# Tuning a minibinder to a bacterial response regulatory domain

How does a small helical protein grip a surface that is part acid and part grease? At this site on a bacterial response regulatory domain-containing protein, aspartates and glutamates lie beside nonpolar side chains. Carboxylates are costly to strip of water, while nonpolar groups favor burial, and a binder must accommodate both.

Target sequence: MAPENLKRILMVEDEPDIRTVAELALEAIGGFELTACESGQKALEQIGECRPQLIVLDVMMPCMDGPETLKAIRRLPGYATTPAVFMTAKVQSDEVQNYLALGAAGVIPKPFDPLTLADQIREIWNEACAIG

Starting binder, 82 residues: SRRERMIARLRALAERVRRLRARSRRRPRLVELLAQAYRFLRVQADRLERKPASPEEEEHQIRVMEEVEAFFEEVLEHIARQ

Predicted complex (target, then binder):
Amino acid sequence: MAPENLKRILMVEDEPDIRTVAELALEAIGGFELTACESGQKALEQIGECRPQLIVLDVMMPCMDGPETLKAIRRLPGYATTPAVFMTAKVQSDEVQNYLALGAAGVIPKPFDPLTLADQIREIWNEACAIG
Amino acid sequence: SRRERMIARLRALAERVRRLRARSRRRPRLVELLAQAYRFLRVQADRLERKPASPEEEEHQIRVMEEVEAFFEEVLEHIARQ
């Protein structure tokens, strides 16, 4: 079966300037329907409404970090296997392997290139669908 | 100065964003994004008006803003093609 086209994304990023740039990169350039949340808790509150096919999580966030947010999302009905992408400044191979071991479909380094972010996310989505 | 020129360029970009927003009233999500883009660009210009702590910090700020400018040029061009 051909993979479903990626359209709906939930992103969690606490820094408002980074959220603004990501919204432009993913919606204005990438054509996605993006729900951008300032925290993991807000993401949990909104996920039922936006019904994302893929989740993007900043790793380092106050109160509820990216791994904690993913774990919480994965407990919700219907989201146990939803592809997740971590965004992190720490991209050494052992750290990347740790995020993949948590079940992430991919890792994107920070700072990200806003002109290519949409393409990077599509690649991860396509790989996740091909394996599945 | 390079700083003064970058401030002027960011403010001109913000004005282009404001004008595009006014022409986009039929696309409410785009209007919201362009409002955020406008505020973002105005904030960056205001930050550059504040004296940097060092010449190295100033150079870094300007390089980052040149990348921001290039991104916004692409955003505006992409929207214009729609």

All structures and binding outcomes here are computed, and none is measured.

The starting binder docks through helices 2 and 3. Each mutant is built on the best design so far, called the reference, and replaces it only if predicted to bind better. Mutations always belong to the binder, and target residues are labelled as such.

## 1. V68->F and V75->I

Both sit on helix 3. V68 has no steady target contact, while V75 rests against target L24 and I29. Adding these mutations is expected to make binding weaker, so the reference stands.

The mutant finds no reliable docking position. Enlarging both side chains may crowd this arrangement, but their effects cannot be separated.

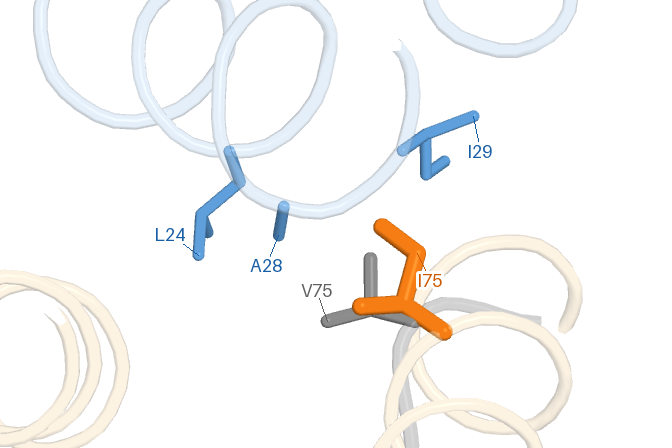
V75->I laid onto the earlier pose near target L24, A28 and I29, with the old side chain gray, the new one orange and target residues blue. Dashes in these pictures mark polar contacts in a single prediction; the description keeps to bonds found in a majority of the models.

## 2. A37->P and R47->Q

On helix 2, A37 grazes target T20 and L24, and R47 forms a salt bridge with target D17. With this pair included, the binder is predicted to underperform the reference badly.

No convincing complex emerges. Proline disrupts helical hydrogen bonding and glutamine lacks arginine's charge, so either could be responsible.

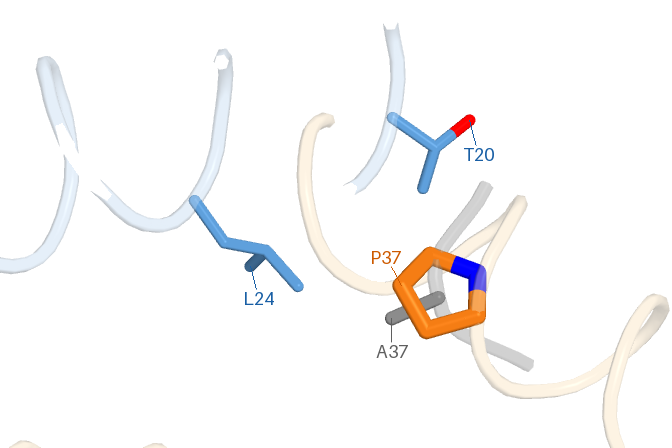
A37->P beside target T20 and L24.

## 3. V64->R, F71->Q and V75->I

All three lie on helix 3. V64 has no steady partner, F71 covers target V21, L24, A25, I29, P114 and L115, and V75 meets target L24 and I29. This mutant is predicted to bind tighter than the reference, and replaces it.

The binder shifts. R64 forms salt bridges with target E15 and D17. Q71 lies against target V21 and P114 and hydrogen-bonds to the backbone of target F112, while I75 adds target P114 to valine's contacts. Elsewhere, V68 reaches target D17, H78 reaches target L115, and E74 approaches the like-charged target D113. R47 loses its bridge to target D17, R29 its bridge to target E23, and F40 its contact with target V21.

The new polar pairings plausibly outweigh these losses, though no mutation can be credited alone.

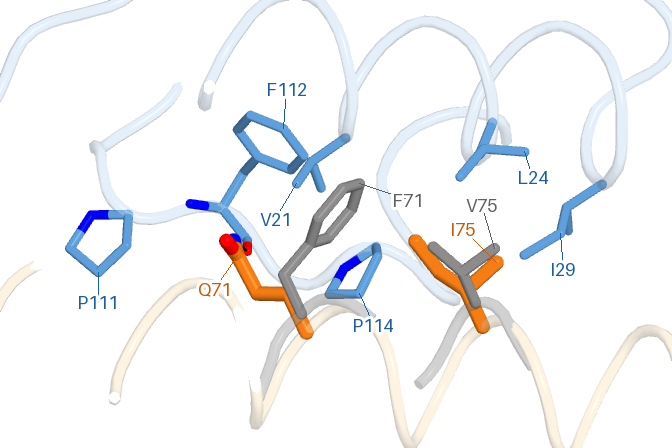
F71->Q and V75->I, with the old binder laid onto the new pose, among target V21, L24, I29, P111, F112 and P114.

## 4. E74->M

E74, on helix 3, touches target L115 and sits near target D113. Relative to the reference, methionine makes a far better predicted binder, which becomes the new reference.

M74 nestles against target P114 and L115, and F72 gains target T20. This single mutation probably helps twice, by removing repulsion between carboxylates and by giving the loop's nonpolar residues a flexible, greasy partner.

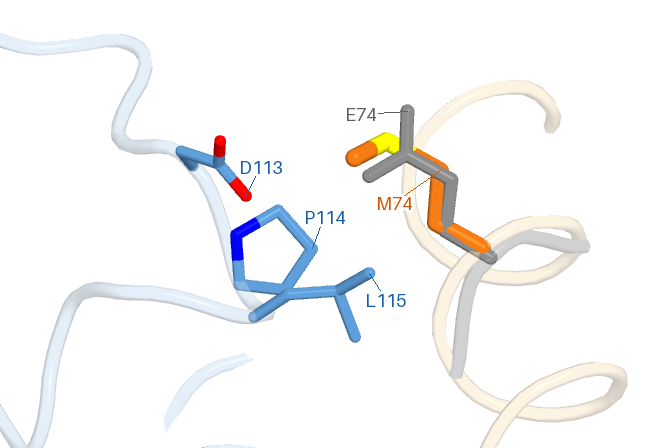
E74->M beside target D113, P114 and L115.

## 5. L33->H

L33, on helix 2, now leans on target E23 and A28. Given histidine here, the binder is predicted to bind worse, so leucine stays.

H33 keeps target E23 and hydrogen-bonds to target E27, but leaves target A28, which L30 picks up. R29 gains contacts with target E33 and L34. However, I75 loses target I29 and H78 loses target L115. The new polar contacts apparently do not repay the lost nonpolar packing.

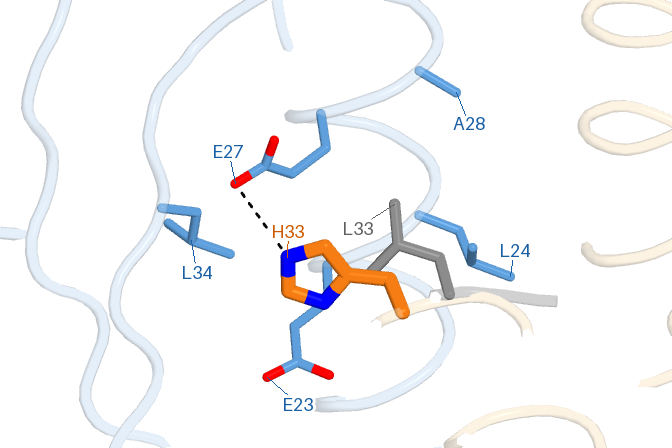
L33->H near target E23, L24, E27, A28 and L34.

## 6. R64->K, E67->D and M74->E

Along helix 3, R64 pairs with target E15 and D17, E67 brushes target P111, and M74 covers target P114 and L115. Predicted binding suffers greatly, and the reference holds.

K64 keeps both salt bridges, D67 has no steady contact, and E74 loses target P114 and again faces target D113. Undoing mutant 4 is the likeliest cause, although the other mutations may contribute.

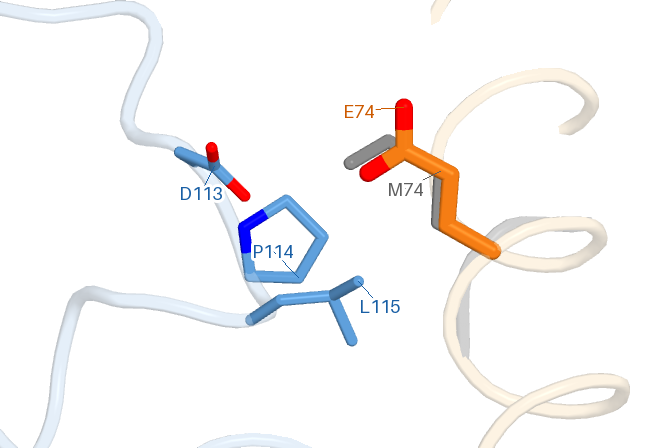
M74->E beside target D113, P114 and L115.

## 7. E49->A

E49, on helix 2, has no steady target contact. Alanine here leaves computed binding essentially no different, and the reference is kept.

A49 makes no contact either. Removing a negative charge need not help against an acidic target, presumably because proximity matters.

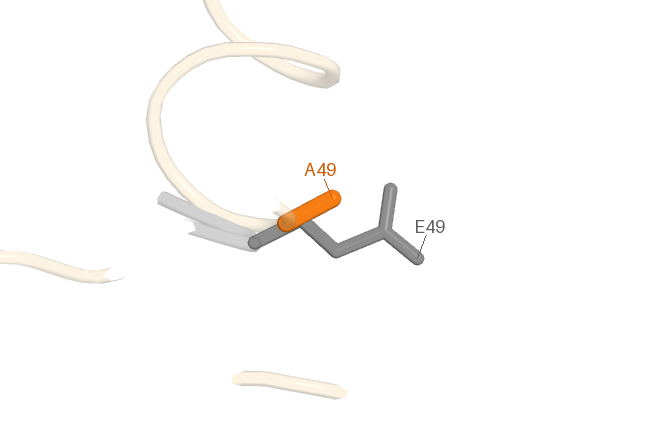
E49->A, with no target residue close enough to draw.

## 8. R29->Q, M74->S and I75->V

R29, on helix 2, pairs with target E27. On helix 3, M74 covers target P114 and L115, and I75 touches target L24, I29 and P114. With these mutations, the binder is expected to fall far short of the reference.

Its placement becomes uncertain. Losing a charge while shortening adjacent nonpolar side chains probably removes too much support at once.

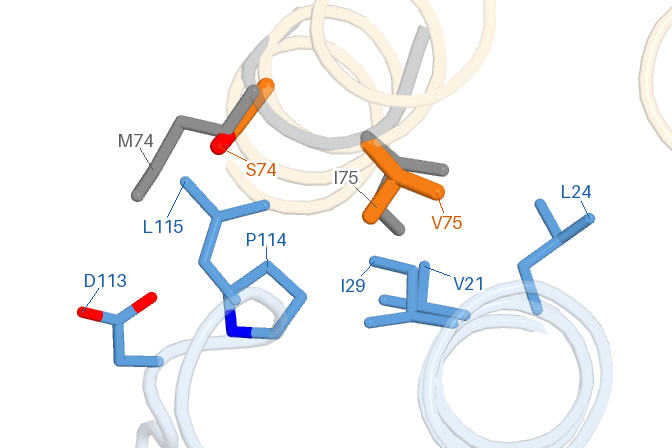
I75->V and M74->S among target V21, L24, I29, D113, P114 and L115.

## 9. R64->N and E67->D

R64 bridges target E15 and D17, while E67 skims target P111. This mutant is predicted to bind more loosely than the reference and is set aside.

Neither new residue holds a steady contact. Short, neutral asparagine cannot form salt bridges, a plausible explanation, though D67 may share the cost.

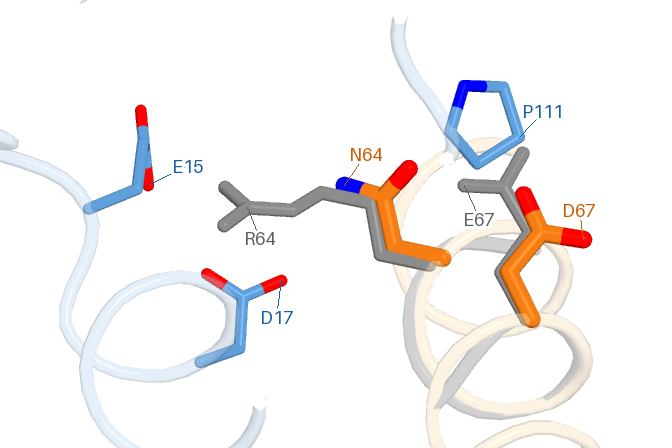
R64->N and E67->D near target E15, D17 and P111.

## 10. L34->A and R64->K

L34, on helix 2, only grazes target L24, and R64 pairs with target E15 and D17. Relative to the reference, these mutations make a much poorer predicted binder.

No dependable pose results. Lysine kept both bridges in mutant 6, so suspicion falls on L34->A, perhaps through the binder's own packing, but that mutation is not isolated.

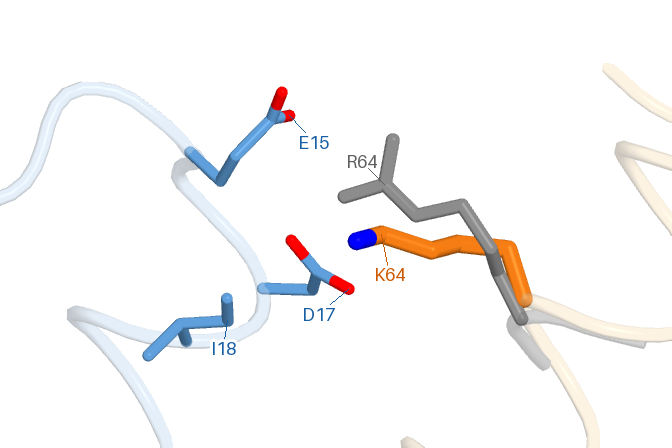
R64->K laid onto the earlier pose near target E15, D17 and I18.

## 11. L34->M and Q71->R

L34 brushes target L24. Q71 contacts target V21 and P114 and hydrogen-bonds to the backbone of target F112. Given this pair, the binder is expected to bind far worse, so neither is kept.

Docking is unresolved. Arginine may be too long and highly charged for glutamine's niche, or methionine may unsettle helix 2.

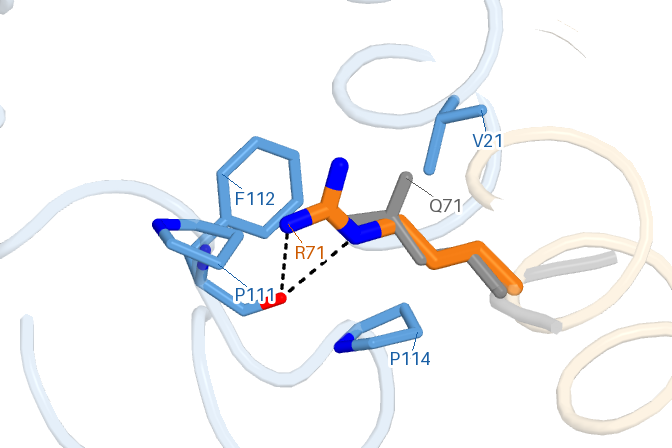
Q71->R among target V21, P111, F112 and P114.

## 12. A37->L and R64->Y

A37 lies just within reach of target T20 and L24, and R64 bridges target E15 and D17. Modelled binding suffers severely, leaving the reference in place.

The mutant has no trustworthy pose. Tyrosine gives up the positive charge, and leucine may not fit in alanine's space.

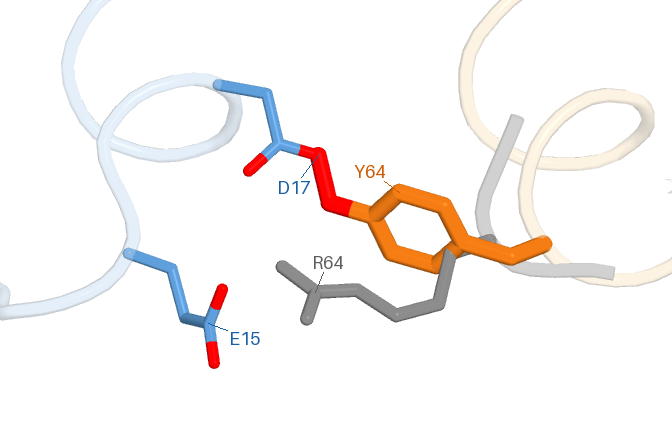
R64->Y beside target E15 and D17.

## 13. R29->K and V68->P

R29 forms a salt bridge with target E27, and V68 rests on target D17. Adding these mutations makes predicted binding much weaker, and both are dropped.

K29 hardly reaches target E27. P68 still meets target D17 and E67 settles against target P111, but F40 loses target P16 and T20. The shorter cation and a proline within helix 3 are both plausible culprits.

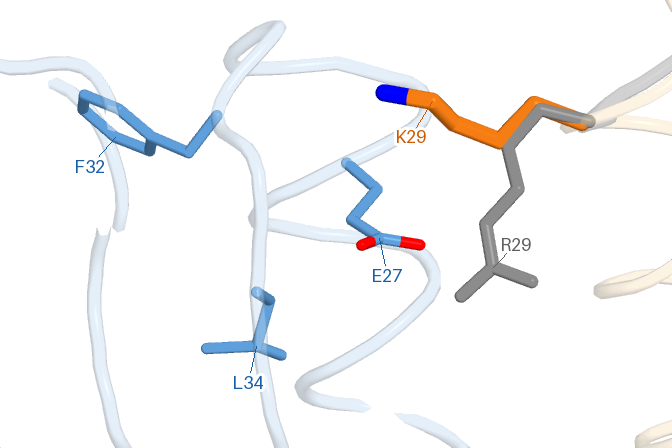
R29->K near target E27, F32 and L34.

## 14. A8->R

A8, on helix 1, has no steady target contact. With arginine here, the binder is predicted to track the reference closely, so alanine stays.

R8 finds no partner either. As in mutant 7, a charge change away from the interface seems to matter little.

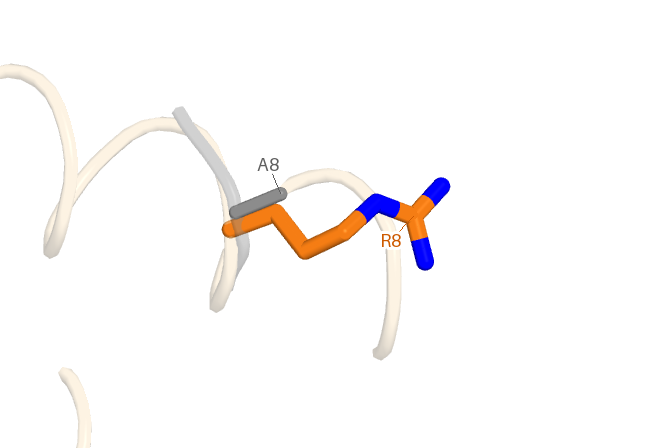
A8->R, with no target residue close enough to draw.

## 15. A37->D, M65->N and Q71->F

A37 grazes target T20 and L24, and M65, on helix 3, grazes target D17. Q71 touches target V21 and P114 and bonds to the backbone of target F112. This mutant is expected to bind far more loosely than the reference and is discarded.

No clear pose emerges. Aspartate brings negative charge toward an acidic surface, asparagine is a poor helix former, and phenylalanine cannot make glutamine's hydrogen bond. Any of these could contribute.

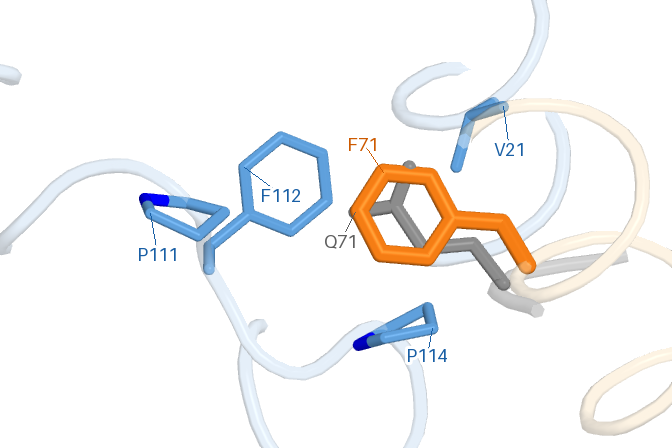
Q71->F among target V21, P111, F112 and P114.

## 16. Q36->G and F40->L

On helix 2, Q36 skims target E23, while F40 covers target P16, D17 and T20. Relative to the reference, this pair makes a better predicted binder, and both mutations are carried forward.

G36 has no steady contact, and L40 keeps phenylalanine's partners. The contacts do not explain the gain, although smaller side chains might let the helix settle more comfortably.

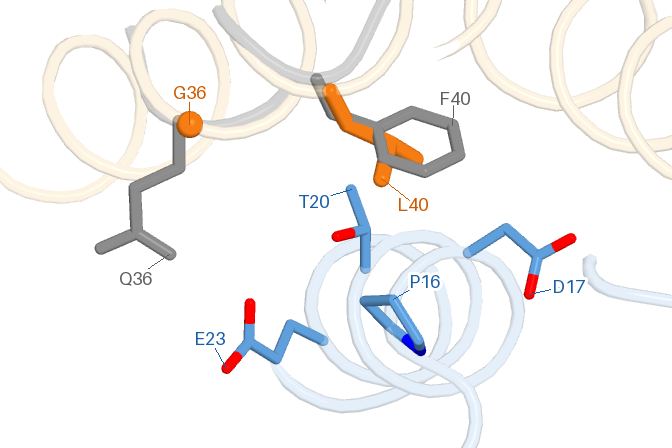
F40->L and Q36->G near target P16, D17, T20 and E23.

## 17. P28->G

P28, at the start of helix 2, has no steady target contact. Given glycine here, the binder is predicted to bind far worse, so proline stays.

G28 makes no contact, but L33 loses target A28. Rigid proline may hold this end of the helix in a shape that flexible glycine cannot maintain.

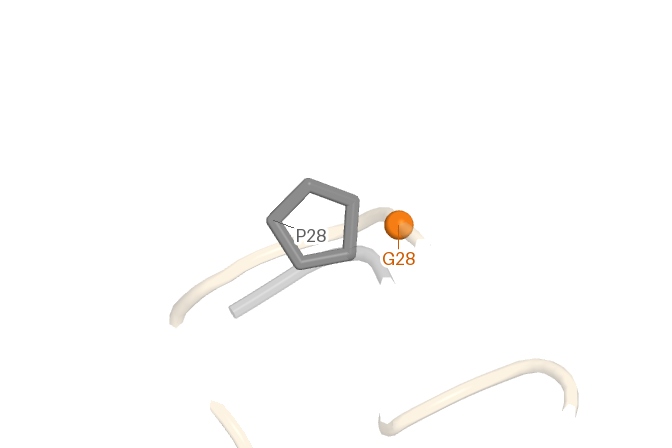
P28->G, with no target residue close enough to draw.

## 18. Q61->M, V68->F and E73->R

On helix 3, Q61 and E73 lack steady target contacts, while V68 rests on target D17. Predicted binding suffers, and the reference is unchanged.

M61 and R73 remain unpartnered. F68 keeps target D17 and adds target V21, which F72 loses, while L33 trades target A28 for target L24. The ring may simply displace a neighbor. Mutant 1 also carried F68, but neither mutant isolates it.

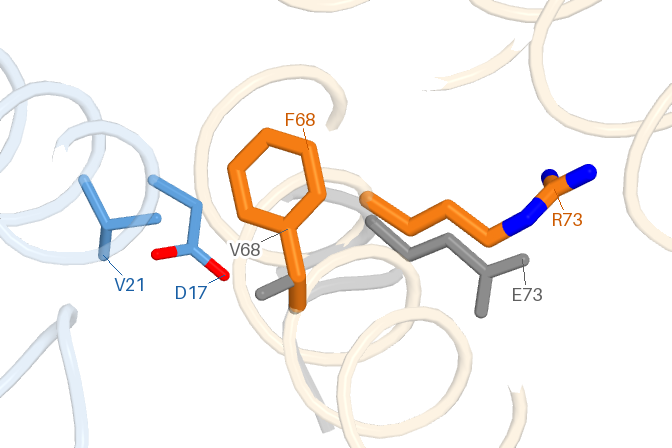
V68->F and E73->R, with target D17 and V21.

## 19. L33->E

L33 leans on target E23 and A28. Glutamate here is expected to make binding weaker, so leucine is retained.

E33 on the binder touches target L24 instead and lies near the like-charged target E27. Repulsion probably adds to the loss of packing on target A28, a contact histidine also gave up.

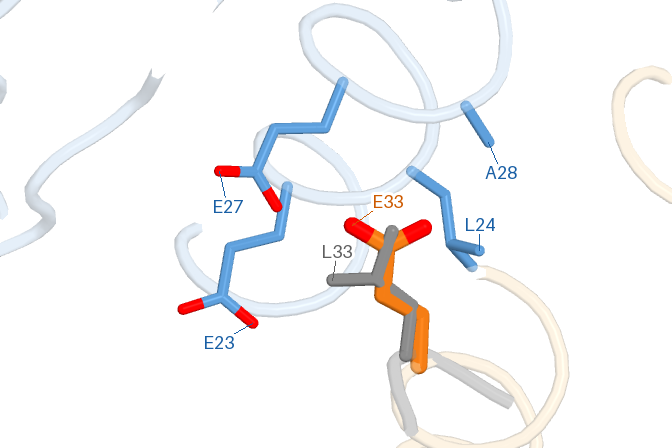
L33->E near target E23, L24, E27 and A28.

## The best design and what the target asks for

Mutant 16 is the best overall, with a confidently modelled interface and far better predicted binding than the start. It carries Q36->G, F40->L, V64->R, F71->Q, E74->M and V75->I.

Final binder: SRRERMIARLRALAERVRRLRARSRRRPRLVELLAGAYRLLRVQADRLERKPASPEEEEHQIRRMEEVEAQFEMILEHIARQ

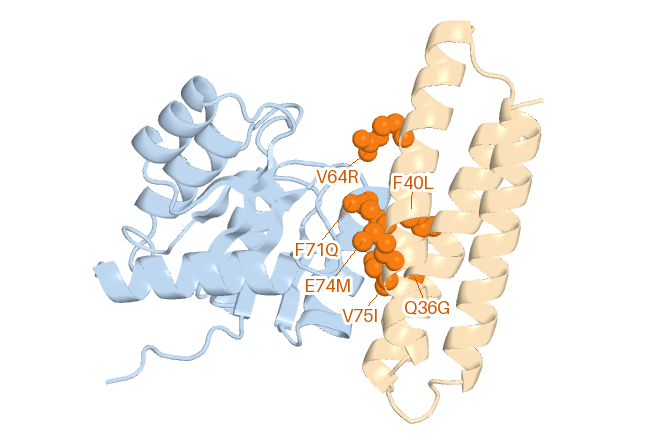
The whole final complex, with the target pale blue, the binder pale orange and side chains that differ from the start as orange spheres.

The predictions favor a nonpolar stripe along helix 3. F72 covers target T20, V21 and L24, I75 spans target V21, L24, I29 and P114, and H78 meets target I29 and L115. The clearest evidence concerns position 74, where methionine against target P114 and L115 is much preferred to glutamate. On helix 2, leucine suits position 33, against target E23 and A28, and position 40, against target P16, D17 and T20, though L40 was tested only with G36.

Polar groups are favored where they have specific partners: R29 with target E27, Q71 with the backbone of target F112, and R64 with target D17, which M65 and V68 also touch. These preferences rest on combined mutations and are less certain.

The predictions argue against acids near target D113 or E27, histidine at 33, and glycine in place of P28. More tentatively, they discourage mid-helix prolines, added bulk at 37 or 68, and replacing L34. Charge changes away from the interface offer no predicted gain.